Engineer: The target is small nuclear ribonucleoprotein E: MASTKVQRVMTQPINLIFRFLQSKARIQIWLFEQKDLRIEGRIIGFDEYMNLVLDDAEEVNIKKKSKKTLGRILLKGDNITLMMSTGK

The starting binder is a nanobody, numbered sequentially along its chain: EVQLVESGGGLVQPGRSLTLSCAASGFTVSGLLMGWYRQAPGKQRELVAVIVGSFGAPIDSVRGRFTISRDNAKNSIYLQMNSLRPEDTALYYCARSRIDGERLRFLAYWGQGTQVTVSS

Computed backbone of the complex, before any changes:
């Protein structure tokens, strides 16, 4: 009998959100079951359910290669698939 | 009525330690996002540390010196501040952050603050 425990390397989602918040990083967010639209913005607040308040938010349409200014938005945590820094 | 009462500030020499306390009433702190903020004269209020669930951390600039903690039985959060420096001088606030989904606003509640002065 051989058993190997696979240790997940993922940081807890709250840790990542806090790091983005304190660094004021502009992040790109991939949405659940949406392949054409992404959200960019800076996290200015979050809660225990990973809901985010984003400032200077933009809707990015990767198919049309366009952006739409959204301002300040609430993004529900259950819609988030991936978060990454844009480098800005 | 929601209240946050900070205490534990004072005048201390550089290199010394202080523990700030925040007693909450009107709501339960466990499971909620709570934090410490500070405001030095002429500066904007800045986040110092957050705690939510099992996660608690200070901002990178005070990592290794400041530690946030929670005591659910006393409905309180704490900020342990070690190796204090003159630049830590500020009015320190305990805060509860929450999101108003209907108005698309980030809301924070904080108390009157407790003054920390680090001076030789």
């Amino acid at each position: 009998m051989a058993s190997t425990k696979v240790q997940r390397v993922m940081t807890q989602p709250i840790n990542l959100i806090f790091r983005f918040l304190q660094s004021k990083a502009r992040i790109q967010i991939w949405l659940f079951e949406q392949k054409d639209l992404r959200i960019e913005g800076r996290i200015i607040g979050f809660d225990e359910y990973m809901n985010l308040v984003l400032d200077d938010a933009e809707e990015v349409n990767i198919k049309k290669k366009s952006k739409k200014t959204l301002g300040r938005i609430l993004l529900k945590g259950d819609n988030i698939t991936l978060m990454m820094s844009t480098g800005k | 009525e929601v209240q946050l009462v900070e205490s534990g500030g004072g005048l201390v020499q550089p290199g010394r330690s202080l523990t700030l306390s925040c007693a909450a009433s009107g709501f339960t702190v466990s499971g909620l996002l709570m934090g410490w903020y500070r405001q030095a004269p002429g500066k904007q209020r800045e986040l110092v540390a957050v705690i939510v669930g099992s996660f608690g951390a200070p901002i990178d600039s005070v990592r290794g010196r400041f530690t946030i903690s929670r005591d659910n039985a006393k409905n309180s959060i704490y900020l342990q501040m070690n190796s204090l420096r003159p630049e830590d001088t500020a009015l320190y606030y305990c805060a509860r952050s929450r999101i108003d989904g209907e108005r698309l606003r980030f809301l924070a509640y904080w108390g009157q603050g407790t003054q920390v002065t680090v001076s030789s």

Analyst: Every structure here is a computed model of the two proteins together, and every outcome is a prediction rather than a measurement.

Engineer: Does binding get worse or better with F55R and R105D together?

Analyst: Worse, the prediction says. In the parent, the best design so far, Phe55 of CDR2 rests against the target's helical Ile14, Asn15 and Phe18, while Arg105 of CDR3 has no lasting contact. The mutant cannot be placed reliably. Losing the aromatic ring is a plausible cause, but this pair doesn't separate the swaps.

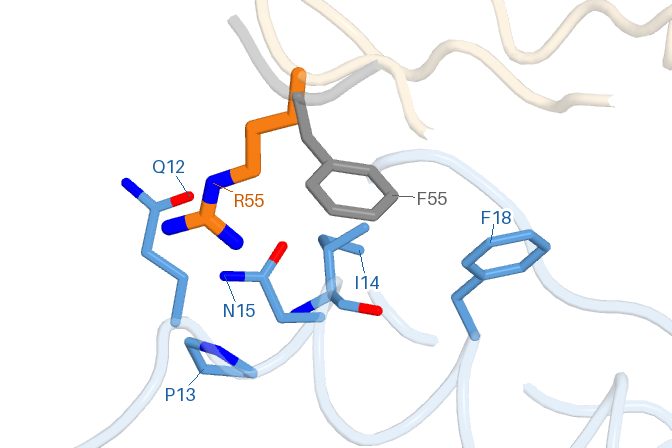
F55R laid onto the parent's pose, with the old side chain gray, the new one orange, and target residues including Ile14, Asn15 and Phe18 blue. Throughout, dashed lines are the polar contacts of just the one model drawn; the text counts only contacts that most of the models share.

Engineer: Does F55R alone give the target a stronger partner than the parent?

Analyst: No, a weaker one is predicted, again with no dependable placement. So this swap is harmful even without R105D. Arginine puts a charge where the binder's ring meets target Ile14 and Phe18, and those nonpolar side chains probably offer little to compensate for stripping away its water.

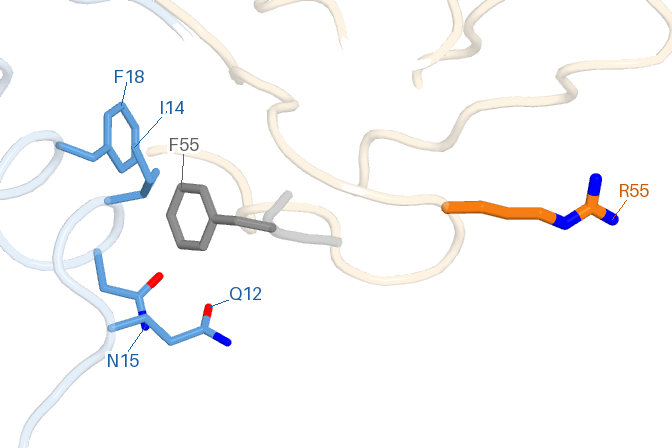
F55R laid onto the parent's pose, beside target Gln12, Ile14, Asn15 and Phe18.

Engineer: How would binding shift if the binder took on S54Y and I59L?

Analyst: It is expected to weaken. In the parent's CDR2, Ser54 has no consistent partner and Ile59 leans on target Gln22. The mutant's position is uncertain. Tyrosine adds bulk and leucine moves a side-chain branch, so either might disturb the fit.

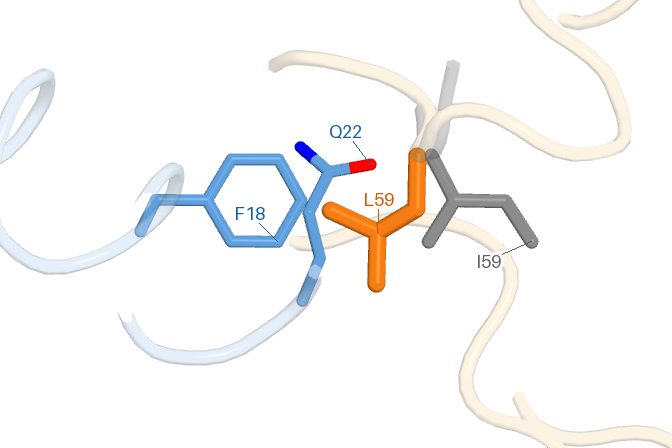
I59L laid onto the parent's pose, near target Phe18 and Gln22.

Engineer: Does L33H favor binding or disfavor it?

Analyst: It disfavors it in the model. Leu33 of the binder's CDR1 lies against Phe46 on a target strand, and with histidine no convincing arrangement emerges. The more polar imidazole is presumably a poorer neighbor for that phenyl ring.

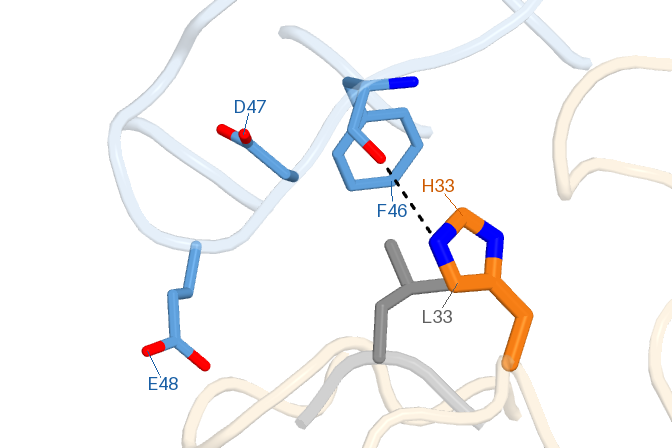
L33H with target Phe46, Asp47 and Glu48.

Engineer: Would you keep the F55L mutant or drop it?

Analyst: Drop it; predicted binding suffers. The parent's contacts with target Ile14, Asn15 and Phe18 give way to an ill-defined complex. Leucine is nonpolar yet loses as arginine does, which suggests that this parent needs the ring's size or flat shape at position 55.

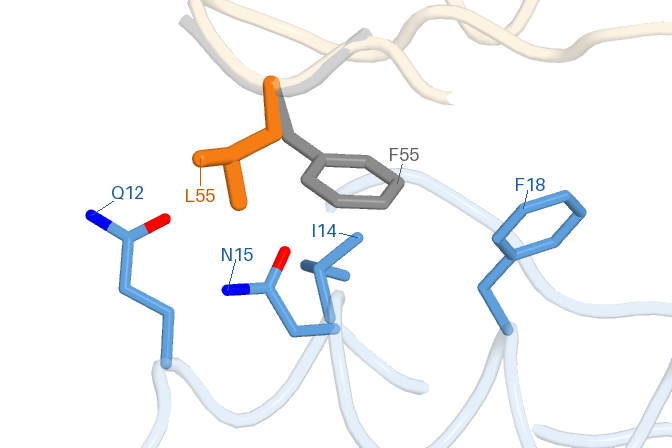
F55L laid onto the parent's pose, beside target Gln12, Ile14, Asn15 and Phe18.

Engineer: Is binding increased, decreased or unchanged with F106L?

Analyst: Increased, by prediction, so this mutant replaces the starting design as the parent. At this CDR3 position, phenylalanine and leucine both sit against target Gly45. Glycine leaves the strand's backbone open to a nonpolar neighbor, but the unchanged contact doesn't explain why leucine does better.

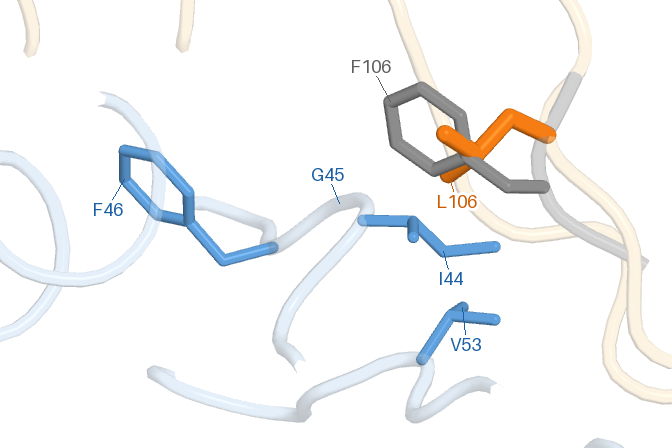
F106L with target Ile44, Gly45, Phe46 and Val53.

Engineer: Can you tell me whether R96K makes binding worse or better?

Analyst: Worse, as computed. Arg96 of the binder's CDR3 forms a salt bridge with Glu48 in a target loop, whereas the lysine mutant has no trustworthy placement. The positive charge is kept, so arginine's longer reach or its broad hydrogen-bonding tip probably matters.

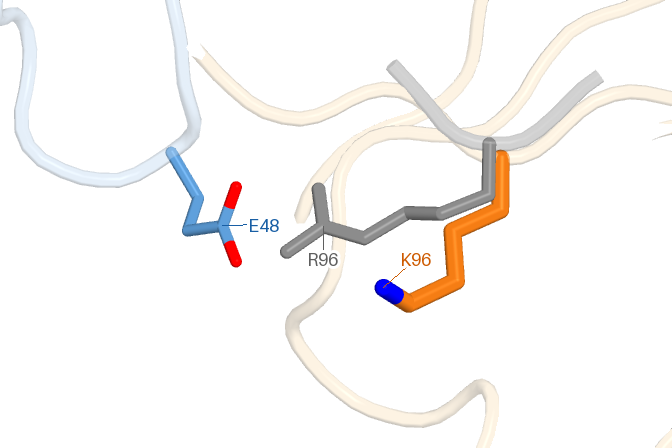
R96K with target Glu48.

Engineer: Would S97M make a stronger partner for the target than the parent?

Analyst: Yes, a stronger one is predicted, and it becomes the parent, with Leu106 retained. Ser97 of CDR3 has no stable contact, and methionine only grazes target Glu48. Meanwhile binder Leu33 loses its contact with target Asp47. These changes don't account for the gain; methionine might support the loop's shape, but that is conjecture.

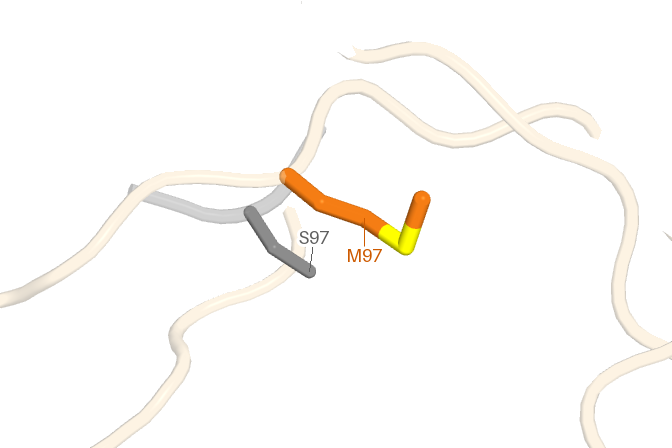
S97M, with no target residue near enough to be drawn.

Engineer: What happens to binding if the binder takes on G31T and L104E?

Analyst: Modeled binding weakens. Position 31 in CDR1 just brushes target Glu48 with either residue. Leu104 in CDR3 lies along target Arg72, Ile73 and Leu74, while glutamate keeps only Leu74. Trading nonpolar packing for a charge is a likely cost, though a contribution from G31T can't be excluded.

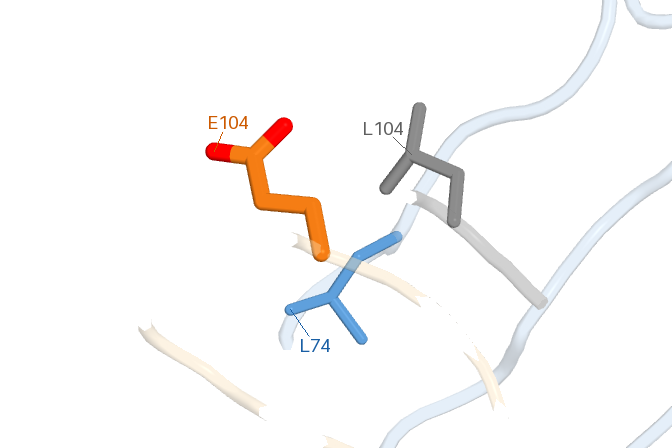
L104E beside target Leu74, with the parent laid onto the mutant's pose.

Engineer: In the present parent, does L33H favor or disfavor binding?

Analyst: It strongly disfavors it, according to the prediction. Binder Leu33 here meets target Phe46 and makes a backbone hydrogen bond with target Glu48. Histidine again leaves the complex unresolved. Losing in both backgrounds supports the idea that this site prefers an aliphatic side chain.

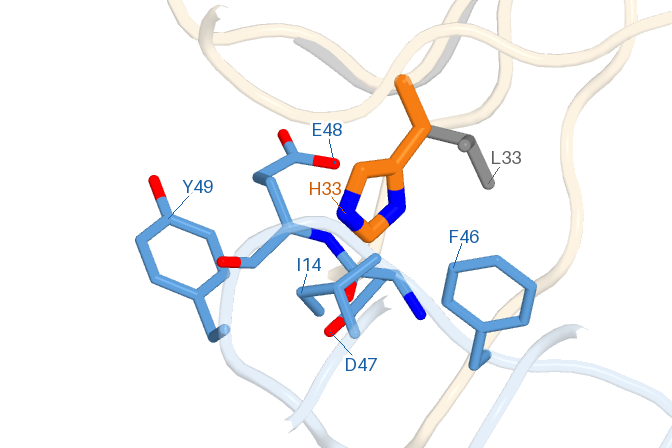
L33H laid onto the parent's pose, among target residues including Phe46, Asp47 and Glu48.

Engineer: Is V52K one to keep or to drop?

Analyst: Drop it; computed binding suffers badly. Val52 of CDR2 touches target Ile14 and Glu48, and the mutant finds no clear seat. Lysine might look like a match for that glutamate, but it is long and charged, and the space beside target Ile14 seems to suit something compact and nonpolar.

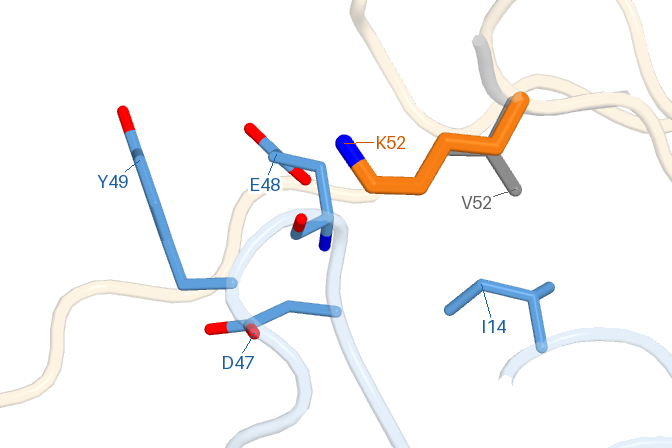
V52K laid onto the parent's pose, near target Ile14, Asp47, Glu48 and Tyr49.

Engineer: How would you classify binding with P58Y and L106F: increased, decreased or unchanged?

Analyst: Increased in the model, so both swaps join Met97 in the parent. Leu106 by now only skims target Phe46, whereas the restored phenylalanine covers target Ile44, Gly45 and Phe46. In CDR2, Pro58 lightly touches target Phe18 and Gln22, and tyrosine just brushes Phe18.

The neighbors rearrange too. Binder Leu47 gains a backbone hydrogen bond with target Gln22, and binder Ala57 reaches target Ile14 and Asn15, while binder Phe55 leaves those two and Phe18. Neither swap can take the credit alone. Since leucine wins at 106 in the earlier comparison, the preference there may depend on the surrounding sequence.

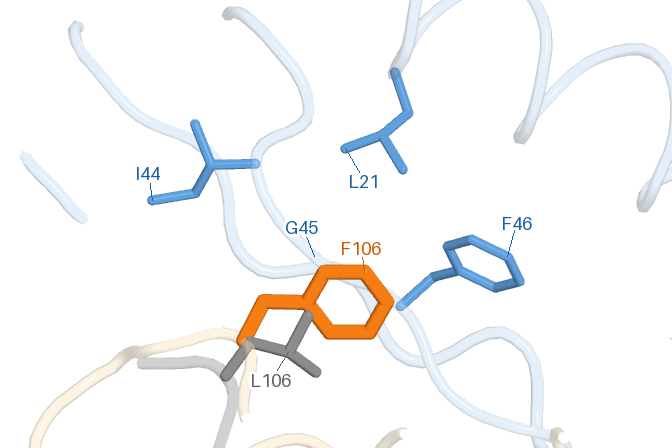
L106F with target Leu21, Ile44, Gly45 and Phe46.

Engineer: With F106D, does binding get worse or better?

Analyst: Far worse, by prediction. The binder's ring spans target Ile44, Gly45 and Phe46, but aspartate holds no lasting contact, and the binder adopts a different pose. A short, charged side chain probably cannot cover a nonpolar stretch that accepts both leucine and phenylalanine.

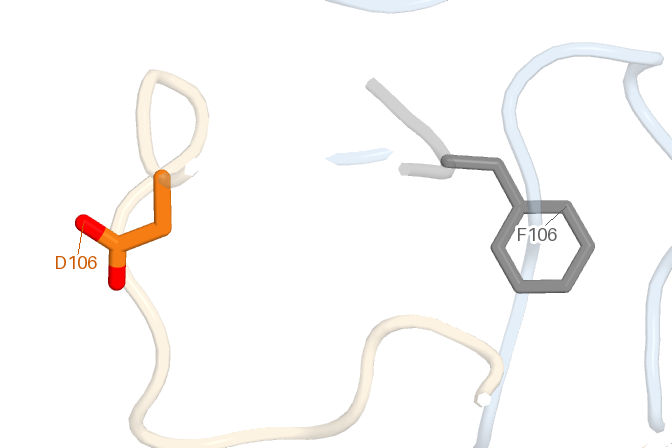
F106D with the parent laid onto the mutant's pose and no target residue near enough to be drawn.

Engineer: Does the target get a stronger partner from A57L?

Analyst: No, a much weaker one is expected. Leucine at this CDR2 position meets the same target residues as alanine: Ile14, Asn15 and Phe18. However, the binder shifts. Its Leu33 and Leu47 lose their backbone hydrogen bonds with target Glu48 and Gln22 respectively, and its Ile59 leaves target Phe18. The extra bulk appears to wedge the binder out of position.

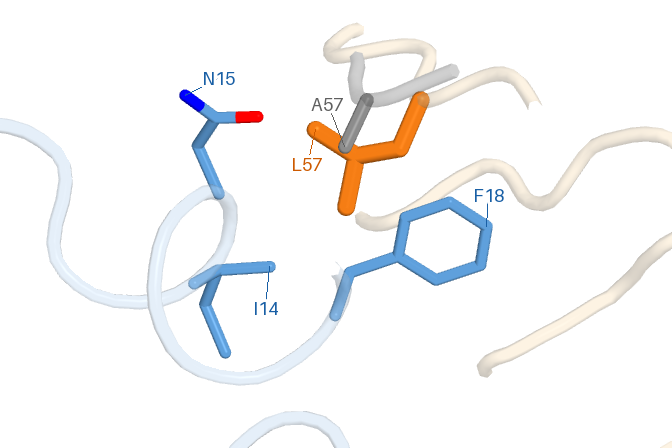
A57L with target Ile14, Asn15 and Phe18.

Engineer: How would binding shift with L33F and L104I?

Analyst: It is predicted to weaken sharply. Binder Leu33 contacts target Phe46 and Asp47, with a backbone hydrogen bond to Glu48. Binder Leu104 lines target Arg72, Ile73 and Leu74, with a backbone hydrogen bond to Arg72. The mutant has no reliable bound arrangement. Both swaps stay nonpolar, so shape is the likelier problem, though either position could be responsible.

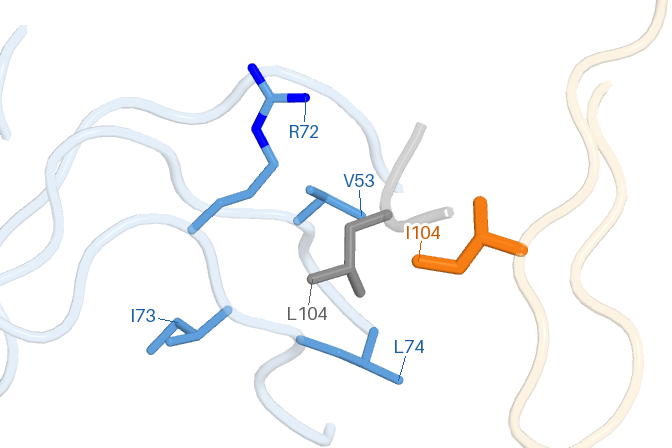
L104I laid onto the parent's pose, near target Val53, Arg72, Ile73 and Leu74.

Engineer: Is V50I favorable or unfavorable for binding?

Analyst: Neither, it seems: predicted binding is about the same, and the parent keeps valine. Val50 of CDR2 meets target Ile14 and Phe18. Isoleucine holds both and also reaches target Phe46, while binder Ala57 loses target Ile14. There appears to be room for an extra carbon, with the gain and loss perhaps canceling.

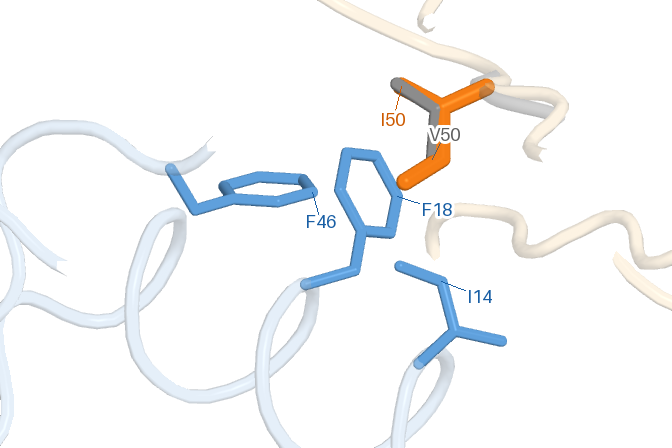
V50I with target Ile14, Phe18 and Phe46.

Engineer: Would you keep or drop the mutant with A57I and R105V?

Analyst: Drop it; expected binding falls steeply. Binder Ala57 fits against target Ile14, Asn15 and Phe18, while binder Arg105 makes only glancing contact with target Val53. The model cannot settle where the mutant sits. Crowding at position 57 would agree with A57L, although the effect of R105V isn't isolated.

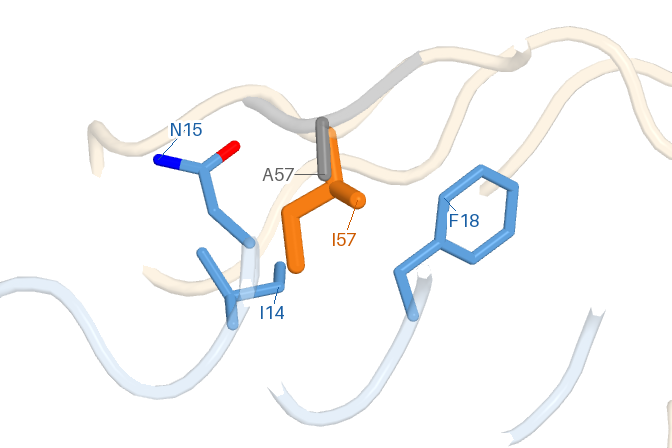
A57I laid onto the parent's pose, beside target Ile14, Asn15 and Phe18.

Engineer: Which design comes out best overall?

Analyst: The one carrying P58Y and S97M, with position 106 back at phenylalanine. Its predicted binding is far better than the start's, and its interface is modeled with moderate confidence. Its sequence is: EVQLVESGGGLVQPGRSLTLSCAASGFTVSGLLMGWYRQAPGKQRELVAVIVGSFGAYIDSVRGRFTISRDNAKNSIYLQMNSLRPEDTALYYCARMRIDGERLRFLAYWGQGTQVTVSS

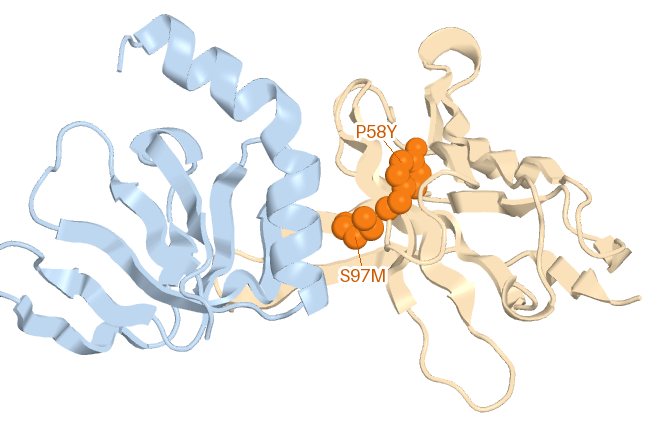
The whole final complex, with the target pale blue, the binder pale orange, and the side chains changed by P58Y and S97M as orange spheres.

Engineer: What does this target want from a binder?

Analyst: The predictions favor closely fitted nonpolar side chains over its helix and strands. At the helix, binder Leu47, Val50, Val52, Ala57 and Ile59 cover the area around target Ile14 and Phe18. Position 57 does best small, 52 compact and uncharged, and 50 accepts valine or isoleucine. Phenylalanine beats arginine and leucine at 55 in the starting design, though it ends up against target Gln12.

On the strands, binder Leu33 meets target Phe46, binder Leu104 lines target Arg72 to Leu74, and binder Phe106 covers target Ile44 to Phe46, with leucine also serving at 106 in an earlier parent. Binder Ile99 reaches broadly across target Gly45 to Asp47, Asn51 to Val53 and Leu74, but no mutant tests it. Salt bridges join binder Arg96 to target Glu48, where lysine is no substitute, and binder Asp60, also unvaried, to target Arg19. The binder's Met97 and Tyr58 belong to the favored design despite hardly touching the target.

The predictions argue against charge at binder positions 52, 55 and 106, and perhaps 104, against histidine at 33, and against bulk at 57.